# Building an Antibody Against RusA, Round by Round

The target is the endodeoxyribonuclease RusA from Cereibacter.

Target sequence: MTVAFPCRIELPWPPKELSPNARPHRMVLAKRKREYRADCAWLAKAACGKLNAQRAELRFTFRPPDRKGRDKDNMIASIKAGIDGLADALGVDDRRFEMDFEIGEPVKNGAVIVEVTPA

Starting antibody, heavy chain (H:) and light chain (L:), each numbered straight through from its first residue: VH: QVQLQQSGAELVRPGTSVKMSCKAAGYTSFDNIIGWIKQRPGHGLEWIGDINLLNGEANYNEKFKVKATLTADTSSVTAYMQLSSLTSEDSAIYYCTRVGEGLETYWGQGTLVTVSA VL: DIVMTQSPSSLAMSVGQKVTLSCKSSQSLYSEDDKDNLLAWYQQKPGQSPKMLVYFASTRASGVPDRFIGSGSGTDFTLTISSVQAEDLADYFCQQIYTVAETFGAGTKLELK

Every structure here is a computer model, and every effect on binding is a computed judgment of how a structure prediction model rates the interface, not a laboratory measurement.

## 1. H:G35E + H:L103W + L:D36S + L:V100K

The parent is always the best design so far; here it is the starting antibody. In CDR-H3, H:L103 lies against target A30, K31 and R34. In CDR-L1, L:D36 forms a salt bridge with target K31. H:G35 (CDR-H1) just reaches target R26, and L:V100 (CDR-L3) grazes target R23, P24 and H25. Is this set of mutations a gain, a loss or neutral for binding?

A loss, by prediction, so the parent stays. The model cannot place the variant reliably, leaving the new contacts unknown. One likely factor is L:D36S, which removes the negative charge facing K31, though four changes came together.

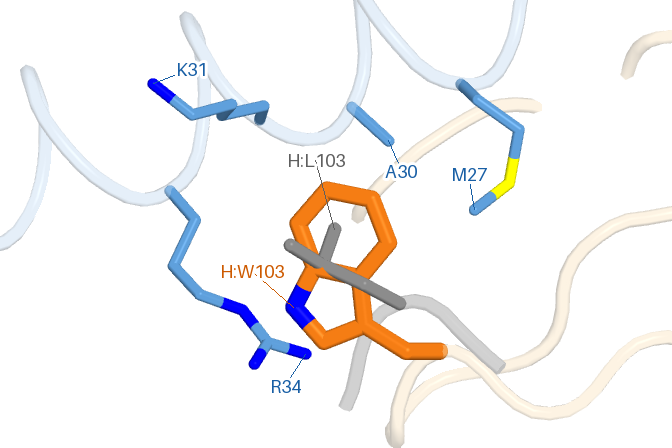
Close-up of H:L103W with target M27, A30, K31 and R34; the old side chain is gray, the new one orange and the target blue. Dashes in these pictures mark polar contacts in a single prediction; the text goes by what most predictions agree on, which may be fewer bonds.

## 2. H:V99D + L:D36Q + L:Y55Q + L:I97N

H:V99, in CDR-H3, rests on target R26 and M27. L:Y55 (framework) and L:I97 (CDR-L3) also touch M27, and L:I97 reaches target H25 as well. L:D36 is again the partner of K31. Would you expect these mutations to destabilise the complex?

Yes, strongly, according to the prediction, and the parent is kept. No trustworthy docking emerges. Three of the mutations put polar or charged groups around M27, a greasy side chain, which probably weakens the fit there.

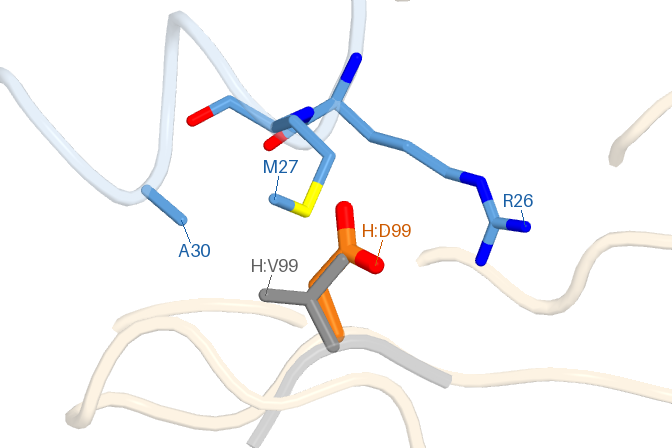
Close-up of H:V99D, laid onto the earlier design's pose, with target R26, M27 and A30.

## 3. H:F30D + H:I34W + H:R98W + L:I97N

H:F30 (CDR-H1) makes a backbone hydrogen bond to target K33 and lies along target R34. H:I34 (CDR-H1) and H:R98 (CDR-H3) only brush R26. L:I97 sits against H25 and M27. Does the set improve complementarity with the target?

No; predicted binding is about the same, and the parent stays. H:D30 loses steady contact, while L:N97 still touches H25 and M27. Elsewhere, L:E102 gains a salt bridge with R26, but H:S29 loses its hydrogen bond to target R37 and L:L38 leaves target V28. Gains and losses may roughly cancel.

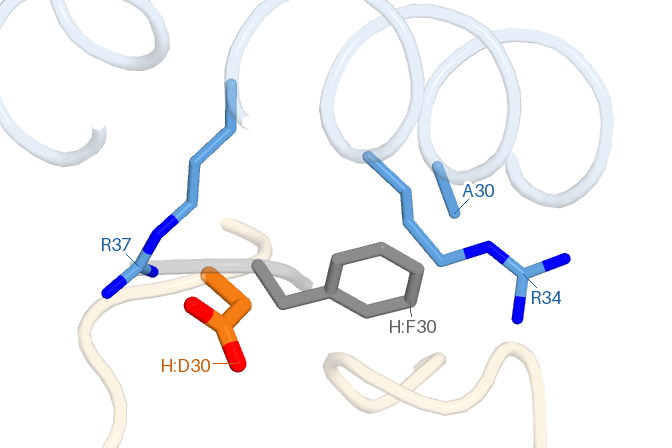
Close-up of H:F30D with target A30, R34 and R37.

## 4. H:E57M

H:E57, in CDR-H2, sits at the edge of the interface, with only a slight touch on target R23. Would the antibody bind better or worse with methionine there?

Neither: the predicted binding is similar, and the parent is unchanged. H:M57 keeps the same marginal contact with R23. The lost charge probably matters little because the residue does so little here.

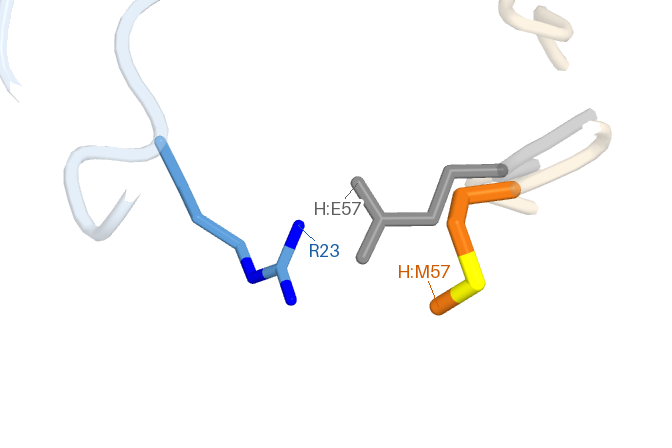
Close-up of H:E57M with target R23.

## 5. H:E101F + L:Y55F

H:E101, in CDR-H3, comes just within reach of target R34. L:Y55, in the light-chain framework, lies against M27. In which direction do these two mutations push binding?

Downward, the model predicts, so neither is carried forward. The variant's placement is uncertain. H:E101F removes an acid near a basic arginine, a plausible cost, but the pair cannot be separated.

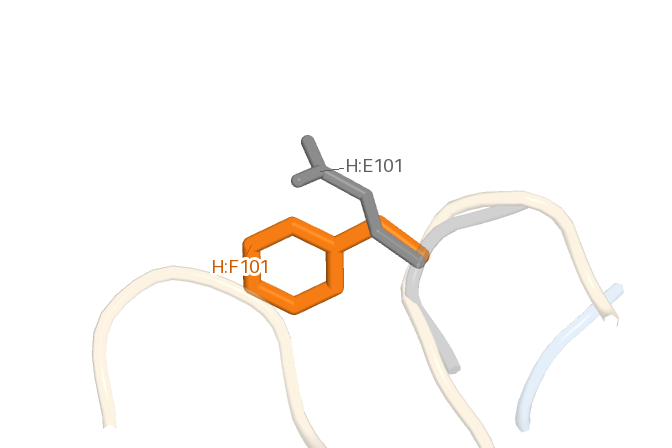
Close-up of H:E101F, laid onto the earlier design's pose; no target residue is close enough to be drawn.

## 6. H:F30P + H:E57D + H:T97I + L:V100T

H:T97, in CDR-H3, hydrogen-bonds to R26 through both its backbone and its side chain. H:F30 holds K33 through its backbone and covers R34. H:E57 and L:V100 touch the target only lightly. Gain, loss or neutral?

A large loss, by prediction; the parent survives. The model finds no dependable arrangement. An isoleucine side chain cannot hydrogen-bond to R26 as threonine's does, which may contribute, but the blame is shared among four mutations.

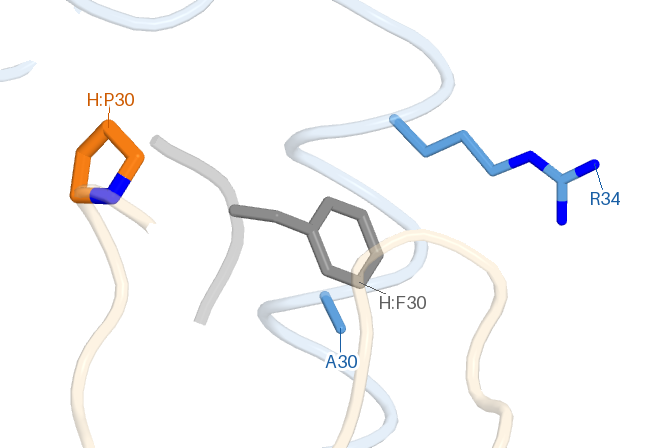
Close-up of H:F30P, laid onto the earlier design's pose, with target A30 and R34.

## 7. L:D33W

L:D33, in CDR-L1, pairs with target K16 in a salt bridge and makes a backbone hydrogen bond to target R32. It also sits near target E17, which carries the same negative charge. Does tryptophan destabilise the complex?

Yes, the complex is predicted to be less stable, and the parent stays. The new ring has no reliably modelled contacts. As the only change, it points to this position: tryptophan has no negative charge to offer K16, a likely reason for the loss.

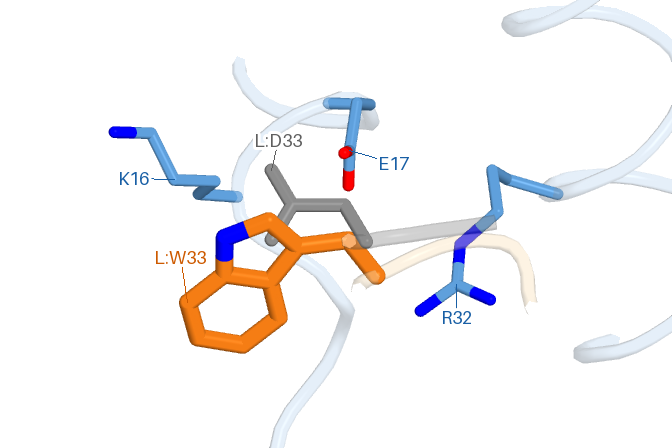
Close-up of L:D33W with target K16, E17 and R32.

## 8. H:S29F + H:V99M + L:D36Y + L:Y55F

H:S29 (CDR-H1) hydrogen-bonds to R37. H:V99 covers R26 and M27, L:D36 pairs with K31, and L:Y55 meets M27. Do larger or greasier side chains at these places improve complementarity?

No, predicted binding worsens, and all four are dropped. The model gives no firm position for the variant. L:D36Y again removes the charge opposite K31, which may hurt, though this group cannot show how much.

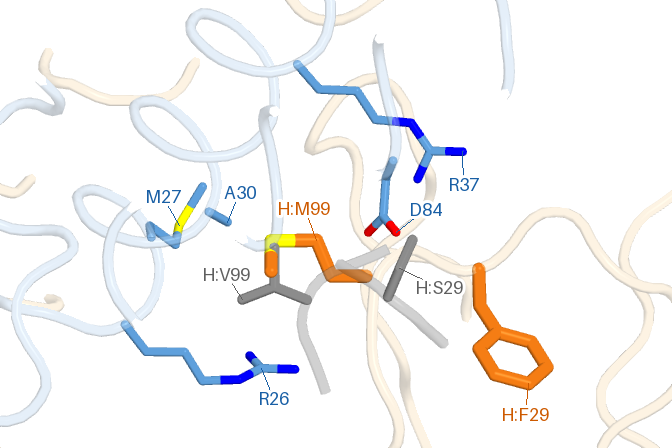
Close-up of H:V99M and H:S29F with target R26, M27, A30, R37 and D84.

## 9. L:L38P

L:L38, in CDR-L1, lies against V28 on the target helix. Would the antibody bind better or worse with proline?

Worse, in the model's estimate, so leucine remains in the parent. How proline would meet V28 is unclear. Proline is more rigid than leucine, so it may disturb the loop as well as the greasy contact.

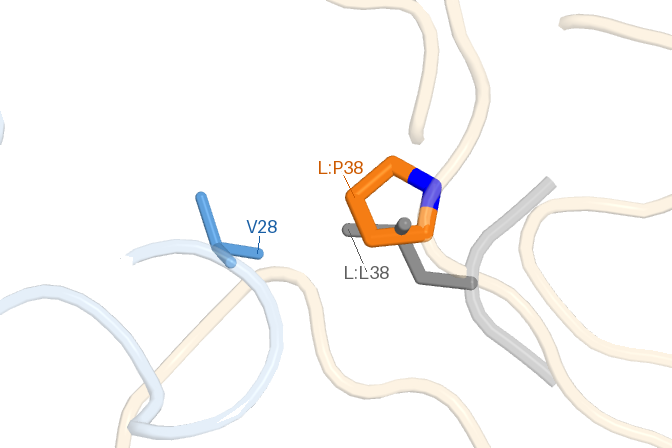
Close-up of L:L38P with target V28.

## 10. H:I33L + H:T105E + L:F56L + L:T99D

H:I33, in CDR-H1, rests on R26. L:F56, in CDR-L2, covers M27 and K31. H:T105 (CDR-H3) skims R26 and M27, and L:T99 (CDR-L3) skims H25. Which way does binding move?

Sharply downward, by prediction; the parent holds. No pose is reliable enough to read. L:F56L swaps an aromatic ring for a smaller side chain, which may cover M27 and K31 less well, but the contacts do not settle the cause.

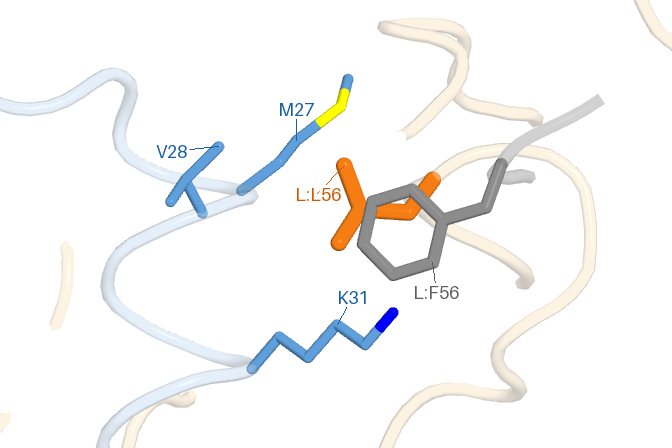
Close-up of L:F56L with target M27, V28 and K31.

## 11. L:D34Q + L:E102L

L:D34, in CDR-L1, forms a salt bridge with R32 and a backbone hydrogen bond to K31, yet sits near the like-charged E17. L:E102, in CDR-L3, hydrogen-bonds to H25. Is the pair a gain, a loss or neutral?

A heavy loss, the prediction says, and the parent is retained. The new contacts cannot be read with confidence. Both mutations remove acids beside basic target residues, a likely problem, but the round does not say which matters more.

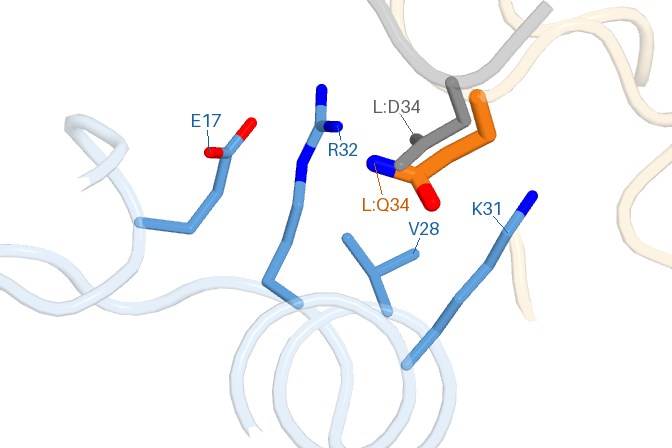
Close-up of L:D34Q with target E17, V28, K31 and R32.

## 12. L:D34N

The same L:D34 is now changed alone, to asparagine. Its salt bridge with R32, its backbone hydrogen bond to K31 and its closeness to E17 are all at stake. Does this destabilise the complex?

No, the complex is predicted to be more stable, and L:D34N joins the parent. L:N34 keeps the backbone hydrogen bond to K31 but loses the salt bridge. Relief from the like charge of E17 may outweigh that loss. Glutamine is neutral too, so its failure in round 11 may reflect its extra length or the accompanying L:E102L.

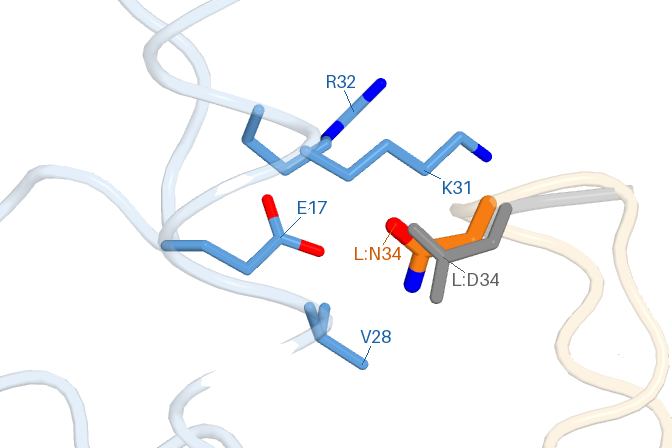
Close-up of L:D34N with target E17, V28, K31 and R32.

## 13. H:S29Q + H:T105M + L:D36E + L:I97V

H:S29 hydrogen-bonds to R37, and H:T105 barely reaches R26 and M27. L:D36 pairs with K31, and L:I97 touches H25 and M27. Does this set improve complementarity?

Yes, predicted binding improves, and all four enter the parent. H:Q29 keeps the R37 hydrogen bond, L:E36 stays against K31, and L:V97 stays against H25. H:M105 now lies firmly on R26 and M27, and L:E102 gains a salt bridge with R26. Methionine's larger greasy surface may help, but no single mutation earns the credit.

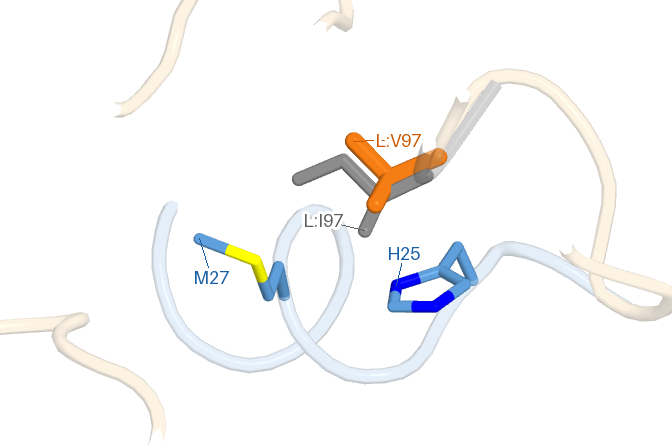
Close-up of L:I97V with target H25 and M27.

## 14. H:E101W + L:E102H

In the current parent, H:E101 makes a backbone hydrogen bond to R34. L:E102 both touches and hydrogen-bonds to H25, and forms a salt bridge with R26. Would the antibody bind better or worse?

Much worse, apparently, on the model's prediction, so both glutamates stay. The variant has no well-defined pose. L:E102H removes the acid that faces R26, a probable cost, though H:E101W may also contribute.

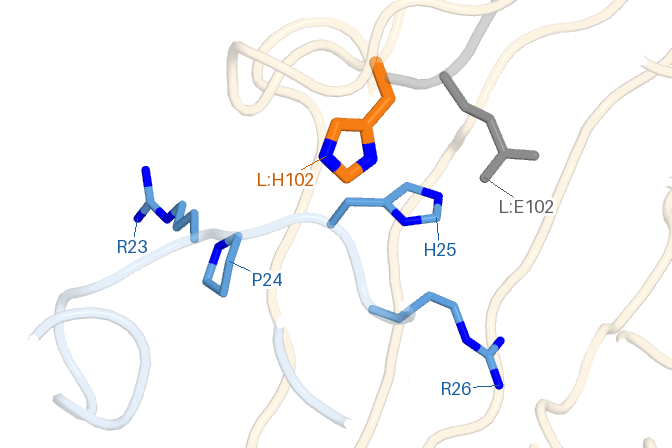
Close-up of L:E102H with target R23, P24, H25 and R26.

## 15. H:I34A + L:Y55R

H:I34 only grazes R26, while L:Y55 lies on M27. In which direction does this pair push binding?

Upward, by prediction, and both mutations are adopted. H:A34 still grazes R26 and L:R55 still touches M27. H:F30 loses A30, K33 and R34, but H:D31 gains a salt bridge with R34 and H:G100 a backbone hydrogen bond to it. The new pairing of opposite charges may repay the lost contact; the two mutations' shares are unknown.

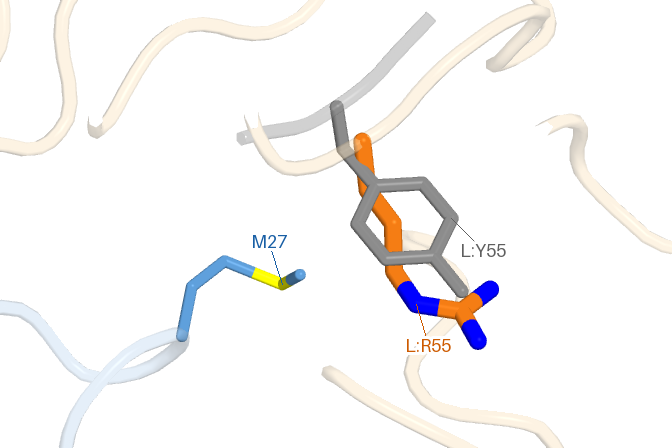
Close-up of L:Y55R with target M27.

## The final design

The best design overall is the one from round 15, carrying the mutations of rounds 12, 13 and 15. It is predicted to bind far better than the starting antibody.

Final antibody, heavy and light chains: VH: QVQLQQSGAELVRPGTSVKMSCKAAGYTQFDNIAGWIKQRPGHGLEWIGDINLLNGEANYNEKFKVKATLTADTSSVTAYMQLSSLTSEDSAIYYCTRVGEGLEMYWGQGTLVTVSA VL: DIVMTQSPSSLAMSVGQKVTLSCKSSQSLYSEDNKENLLAWYQQKPGQSPKMLVRFASTRASGVPDRFIGSGSGTDFTLTISSVQAEDLADYFCQQVYTVAETFGAGTKLELK

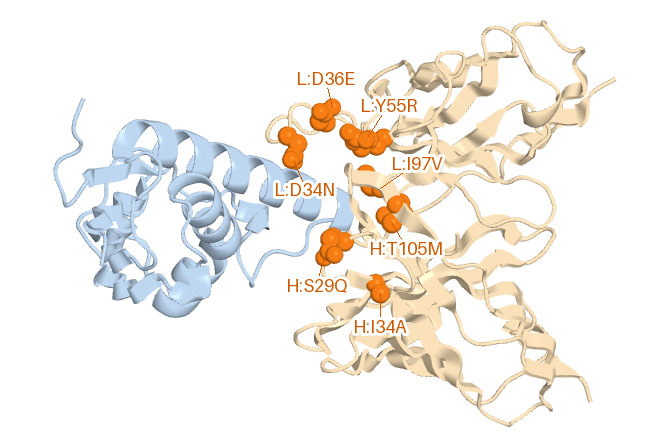
The whole final complex, target pale blue and antibody pale orange, with side chains that differ from the start as orange spheres.

## What this target wants from a binder

The target offers a strongly basic helix, R26 to R34, with M27, V28 and A30 as greasy spots among the charges. The predictions favor acids placed against the basic residues. L:D33 is the clearest case, since tryptophan alone hurts there. L:E102 should probably stay acidic: leucine and histidine both appear in large losses, though always with a partner. At L:36, serine, glutamine and tyrosine appear only in losing sets, while glutamate appears in a winning one.

More acid is not always better. Near E17, asparagine at L:34 is favored over aspartate, and that mutation was tested alone.

Around M27, V28 and A30, the predictions favor well-fitted greasy side chains: H:V99, H:L103, H:M105, L:L38 and L:F56. Proline at L:38 is best avoided. L:55 tolerates arginine in a winning pair, so contact with M27 does not demand an aromatic ring. H:T97 is best kept for its hydrogen bonds to R26.

Edge positions such as H:E57 seem to offer little: methionine there changes almost nothing. Most other lessons come from mutations made together, so they are leads to test one at a time.